# Mutating a minibinder against a cyanobacterial response regulator

How do you cover a patch of exposed hydrocarbon when it is surrounded by positive charge? That is the problem posed by this site on a response regulator transcription factor from Cyanophyceae. A binder has to fit the nonpolar surface while accommodating lysines, arginines and backbone groups that would otherwise be solvated by water.

Target sequence, possibly a single domain: MLPKAGHCLALESMPTILIAEDEPKIVAFLKKGLQRSGFDTEVTEDGSTVLTQATQEAFDLLILDLGLPNNDGLEVLQRLRACDSSLPVLVITARSLGHQDLQLLRTFGAEVVQKPFRMRDLLQKVRSILDQSPE

Starting 87-residue minibinder: MKKMSEEFLIEQQINYLIDEIEFLLEGEVDEEAVRKFFEKFPEEDLEKLLKLAENNPEEVREKLKEAAKENNGAIAKFFLELLKRIQ

All structures and binding outcomes here are computational predictions, not experimental measurements.

The binder's first helix lies across target I26, F29 and the P116–M119 stretch, with its second and third helices adding contacts. Each candidate carries a pair of binder mutations and is compared with the parent, the best design so far.

## Q13->E + F23->E

This candidate is disfavored by the calculation. Q13 packs against target F29, whereas E13 has no steady partner. F23 rests on target R36, which E23 only grazes. The added negative charge yields no salt bridge, so the likely cost is lost packing.

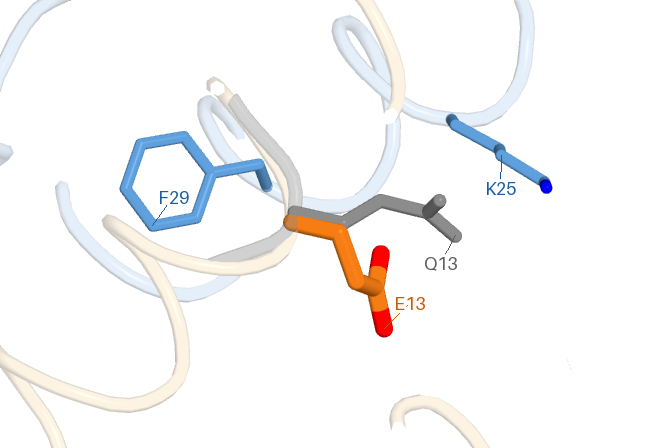
Q13->E near target K25 and F29, with the old side chain gray, the new one orange and target residues blue. Each close-up shows one of several predicted models, with close polar atoms joined by dashes; the text counts only contacts that most of the models share.

## N15->S + E22->Y

The calculation strongly disfavors this pair and cannot place the binder reliably. In the parent, N15 hydrogen-bonds to the target's F117 backbone and packs on F117 and R118, while E22 pairs with target R118 and R120. Serine may be too short, and tyrosine lacks the charge.

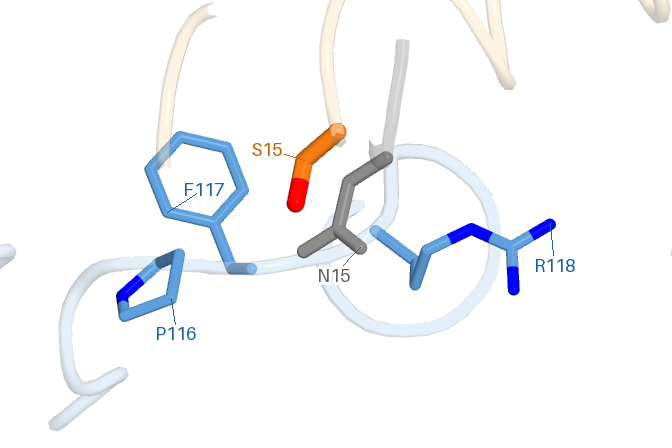
N15->S beside target P116, F117 and R118.

## N15->H + E20->Q

This combination is disfavored, and its binding geometry is uncertain. Histidine puts a bulkier ring where N15 meets the target backbone, and glutamine neutralizes E20, which forms salt bridges with target K32 and R36. Either could be responsible.

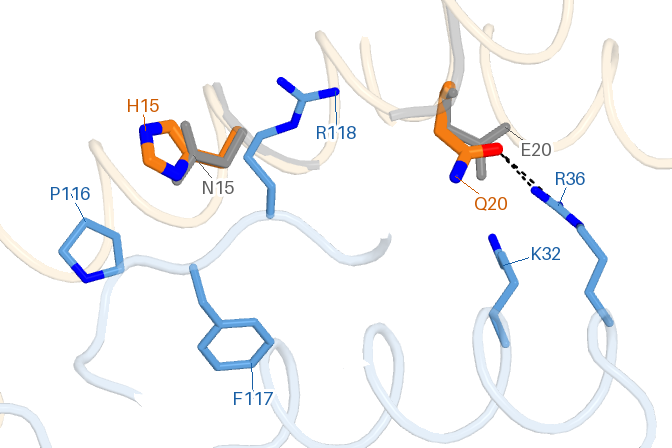
N15->H + E20->Q with target K32, R36, P116, F117 and R118.

## D19->E + E22->R

The calculation disfavors these mutations. D19 packs on target R118 and M119, pairs with R118 and hydrogen-bonds to the M119 backbone. The longer E19 packs on target F29 and M119 but makes neither polar contact, and R22 brings positive charge close to target R120. Binder E32 picks up R118, apparently without making up the loss.

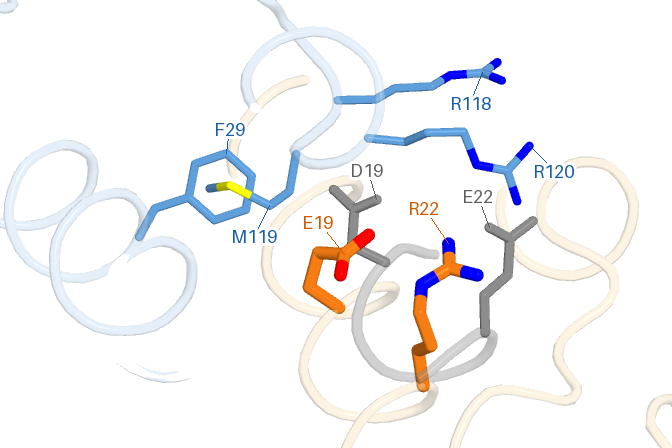
D19->E + E22->R among target F29, R118, M119 and R120.

## F8->L + Y16->M

This candidate is favored by the calculation and becomes the parent. L8 keeps F8's contact with target P116 but gives up K115. Y16 packs only on target F29, while M16 reaches I26 too. D19 now also meets F29, as Q12 and Q13 leave it. Flexible methionine may fit this nonpolar patch better, though the two mutations cannot be credited separately.

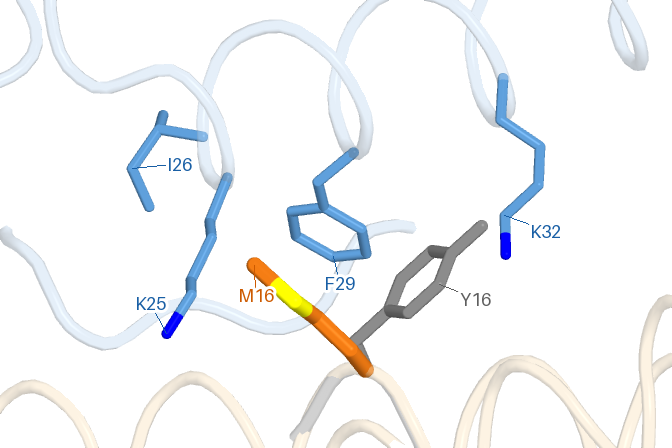
Y16->M with target K25, I26, F29 and K32.

## L8->I + E43->K

Here the result is disfavored. The branched I8 moves from target P116 to A94 and K115. On the third helix, K43 loses the salt bridge E43 makes with target K25, and binder E54's bridge to target K32 goes too. Charge reversal beside a lysine is a plausible cause.

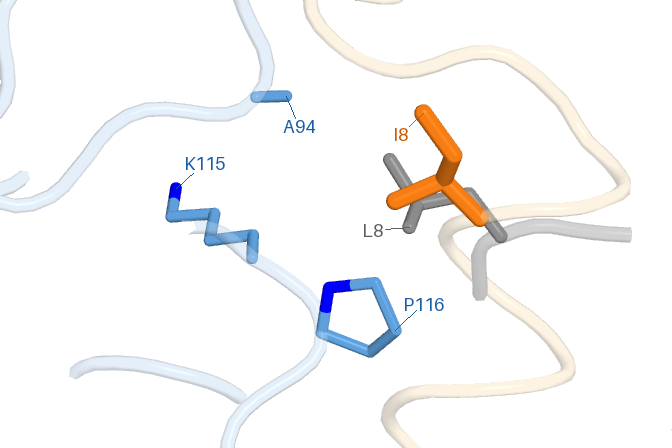
L8->I near target A94, K115 and P116.

## M16->Q + E31->K

The calculation strongly disfavors this candidate. The polar Q16 keeps target F29 but loses I26. E31, on the second helix, bridges target R118 and R120, whereas K31 puts a like charge beside R118. Poorer packing and repulsion probably combine.

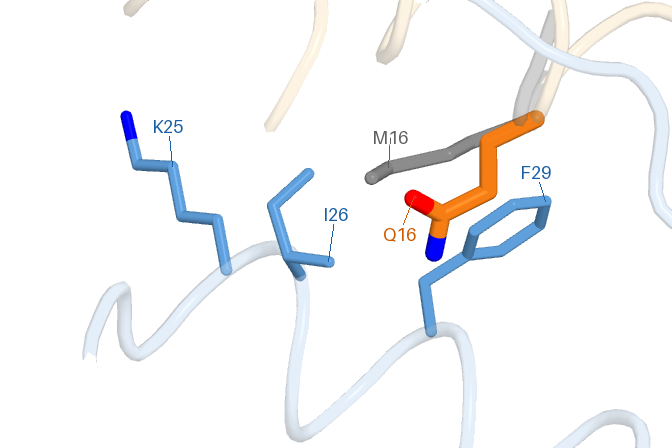
M16->Q beside target K25, I26 and F29.

## Q13->E + D19->V

These mutations are strongly disfavored, with no dependable model of the complex. Q13 only brushes target K25 in this parent, so suspicion falls mainly on V19. A valine side chain can neither pair with target R118 nor accept a hydrogen bond from the M119 backbone.

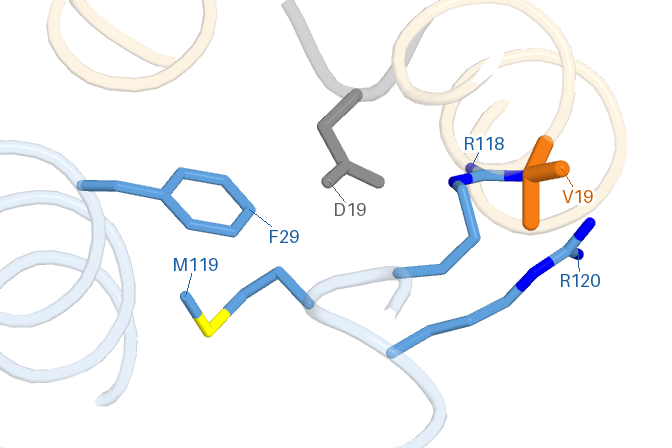
D19->V laid onto the parent's pose, with target F29, R118, M119 and R120.

## E43->D + L50->P

This pair is strongly disfavored by the calculation. D43 keeps the charge but loses the bridge to target K25, perhaps for lack of reach. L50 hardly touches target K32 and P50 has no steady contact, but proline could distort the third helix. That would fit binder E54 losing its hold on K32.

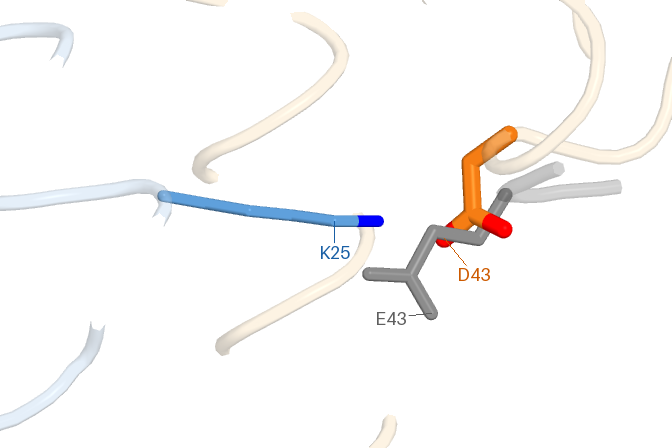
E43->D near target K25.

## D19->S + F23->E

The calculation strongly disfavors the combination and leaves the pose unresolved. Serine removes the charge D19 presents to target R118, and glutamate replaces the ring lying on target R36. Without a trustworthy structure, what the new residues do is unknown.

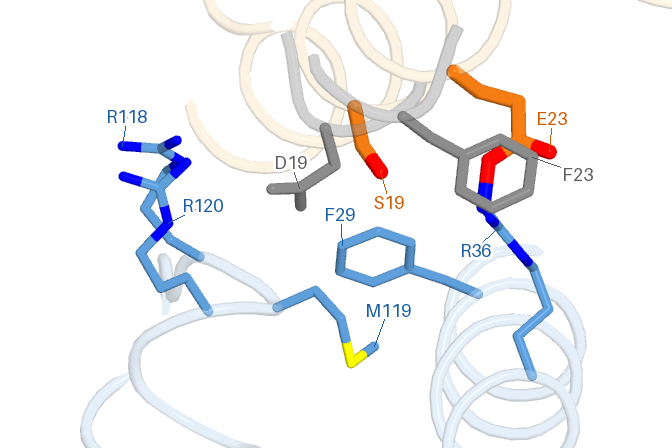
D19->S + F23->E with target F29, R36, R118, M119 and R120.

## Q12->W + Q13->W

The double tryptophan is strongly disfavored, and no convincing pose emerges. Q12 packs on target I26 and P116 and hydrogen-bonds to the F117 backbone, while Q13 is peripheral. Large indoles may crowd the interface and spoil that bond.

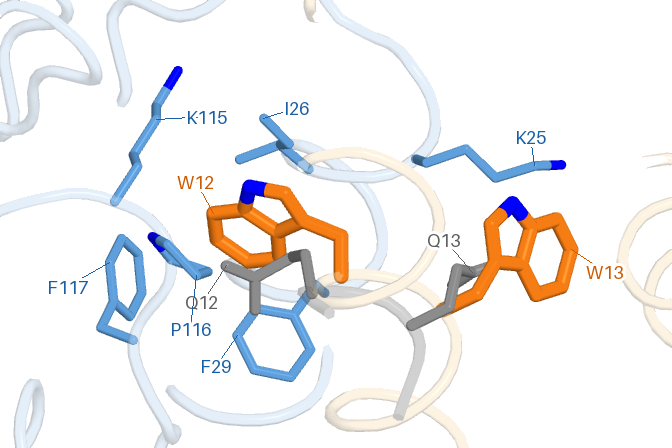
Q12->W + Q13->W among target K25, I26, F29, K115, P116 and F117.

## D19->S + G73->P

This candidate is strongly disfavored. S19 keeps only the packing on target F29, losing R118 and M119. Target R120 trades binder E31 for E22. Position 73, in the fifth helix, has no steady target contact before or after, although proline there could disturb the fold.

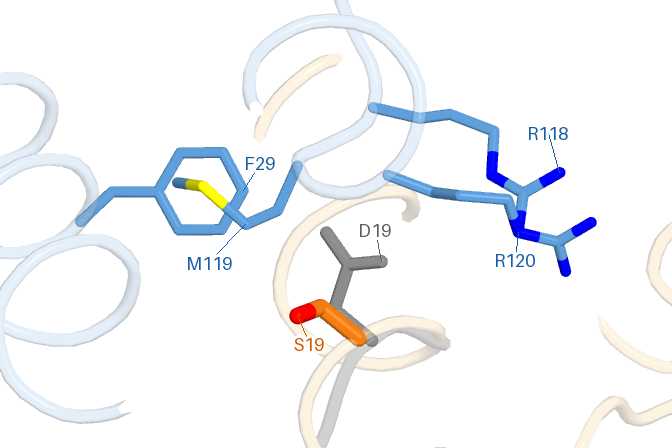
D19->S near target F29, R118, M119 and R120.

## F23->D + E43->P

The calculation disfavors this pair. D23 replaces ring packing with a salt bridge to target R36, but binder E20 loses its own bridge to that arginine, so the partner merely changes. P43 gives up target K25 and may also strain its helix.

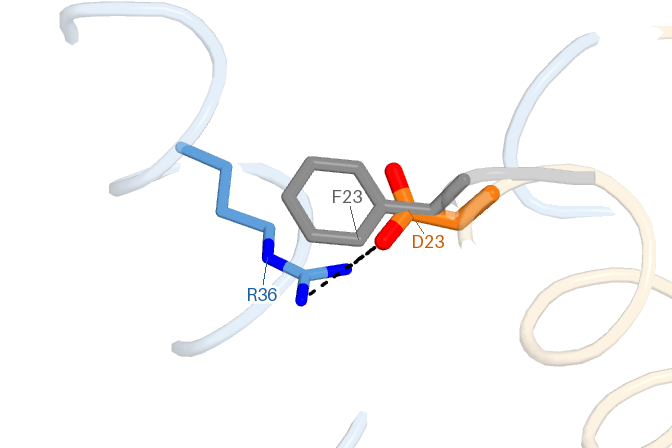
F23->D beside target R36.

## M16->Y + E47->I

This candidate is disfavored too. Y16 keeps target F29 and hydrogen-bonds to K32, but loses I26. On the third helix, I47 only skims target K25, where E47 forms a salt bridge. The result is consistent with a preference for methionine at 16, but the lost charge could explain it equally well.

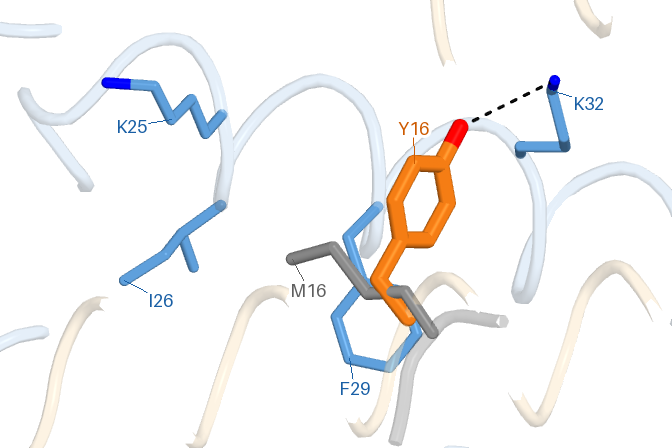
M16->Y with target K25, I26, F29 and K32.

## Q12->K + E47->R

The calculation strongly disfavors these mutations, and the binder's placement is unreliable. Lysine replaces the amide that bonds to the target's F117 backbone, and arginine replaces an acid paired with target K25. Both add positive charge facing a basic surface, which probably hurts.

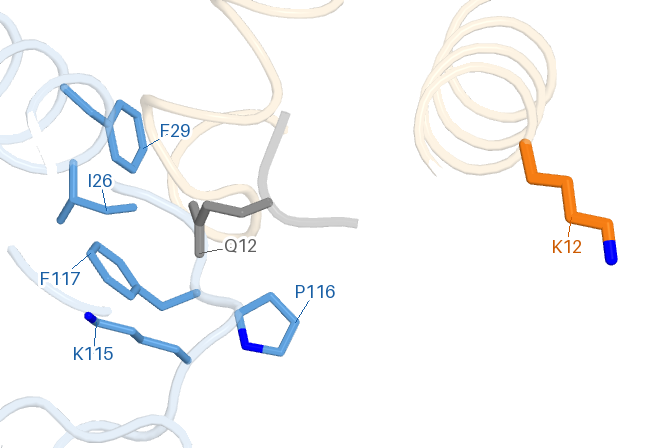
Q12->K laid onto the parent's pose, with target I26, F29, K115, P116 and F117.

## K2->L + L9->R

This pair is favored by the calculation and is carried forward as the new parent. Neither position 2, in the N-terminal loop, nor position 9, in the first helix, touches the target steadily before or after. Binder E47 gains packing on target K25, while E54 loses packing on target K32. These small shifts do not explain the improvement.

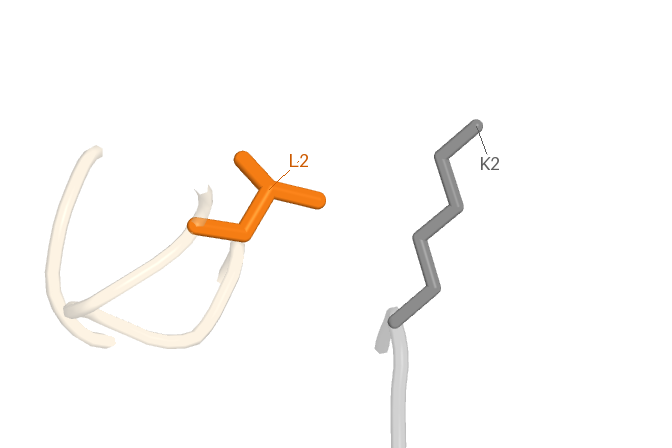
K2->L, with the old binder laid onto the new pose and no target residue close enough to draw.

## D19->S + K63->R

The outcome is strongly disfavored. S19 holds on to target F29 and the M119 backbone hydrogen bond, but loses the R118 salt bridge. Binder N15 also loses its backbone bond, and I18 its packing on R118. K63->R is a conservative change in the fourth helix with no steady target contact, so the missing aspartate is the likelier cause.

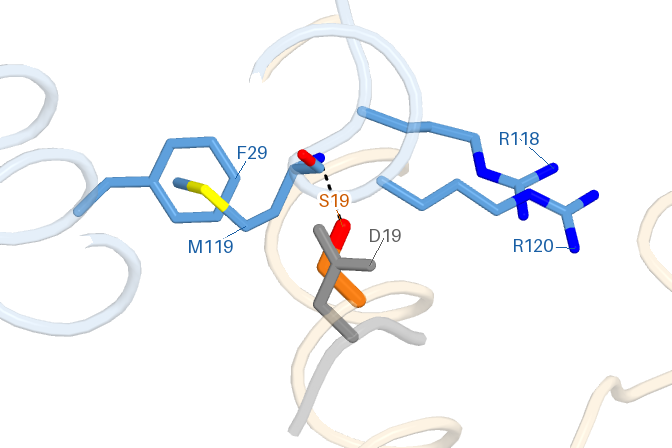
D19->S with target F29, R118, M119 and R120.

## L8->I + E11->A

The calculation is essentially indifferent, and the parent stays. I8 again shifts from target P116 to A94 and K115, while A11 packs on P116 as E11 does. Both positions appear tolerant, which suggests that E43->K was the main liability in the earlier I8 candidate.

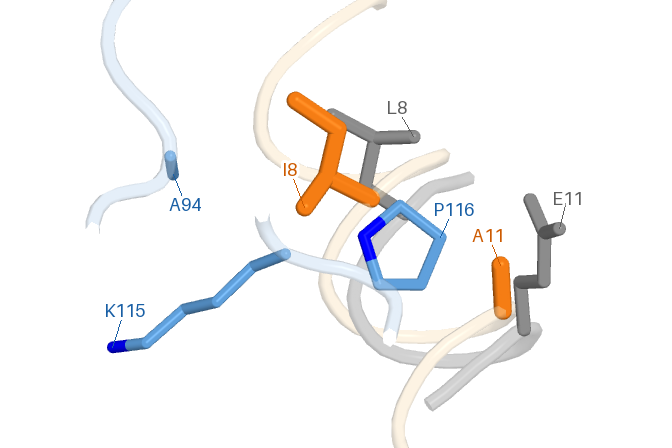
L8->I + E11->A near target A94, K115 and P116.

## D19->S + F23->E

On the current parent, this pair is again strongly disfavored, though now its contacts can be read. E23 packs on target R36 and forms a salt bridge with it. S19 retains only target F29, and binder E31 loses target R120. The new bridge apparently cannot offset the losses around position 19.

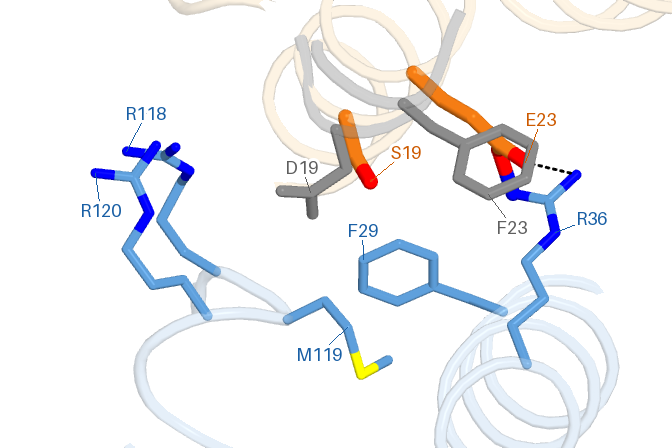
D19->S + F23->E among target F29, R36, R118, M119 and R120.

## What this target wants from a binder

The best design carries K2->L + F8->L + L9->R + Y16->M. The calculation strongly favors it over the start and is confident about its interface.

Final sequence: MLKMSEELRIEQQINMLIDEIEFLLEGEVDEEAVRKFFEKFPEEDLEKLLKLAENNPEEVREKLKEAAKENNGAIAKFFLELLKRIQ

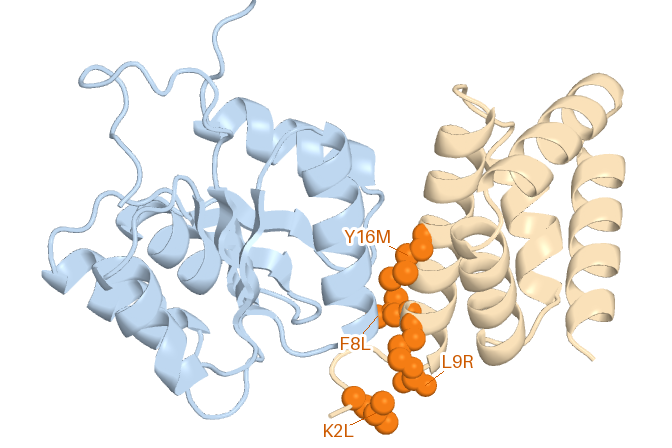
The final complex, with the target pale blue, the binder pale orange and side chains that differ from the start as orange spheres.

Because mutations come in pairs, single-position preferences are inferences. The predictions favor a polar core on the binder's first helix: amides at Q12 and N15 for the target's F117 backbone, and D19 for the R118 side chain and M119 backbone. Aspartate seems to supply both the charge and the length needed, since every candidate with glutamate, valine or serine there is disfavored.

Around that core, they favor nonpolar packing: L8 on target P116, M16 on F29, I18 on R118 and F23 on R36. M16's contact with target I26 is absent from the final model, so it may be dispensable. Positions 8 and 11 seem to have some latitude.

At the rim, they favor keeping the binder's glutamates: E22, E28 and E31 for target R118 and R120, E20 and E54 for K32 and R36, and E43 and E47 for K25. Extra acids at 13 or 23 show no benefit in these pairings.

The predictions argue against positive charge facing those basic residues, bulky replacements for the core amides, and proline in the binder's helices.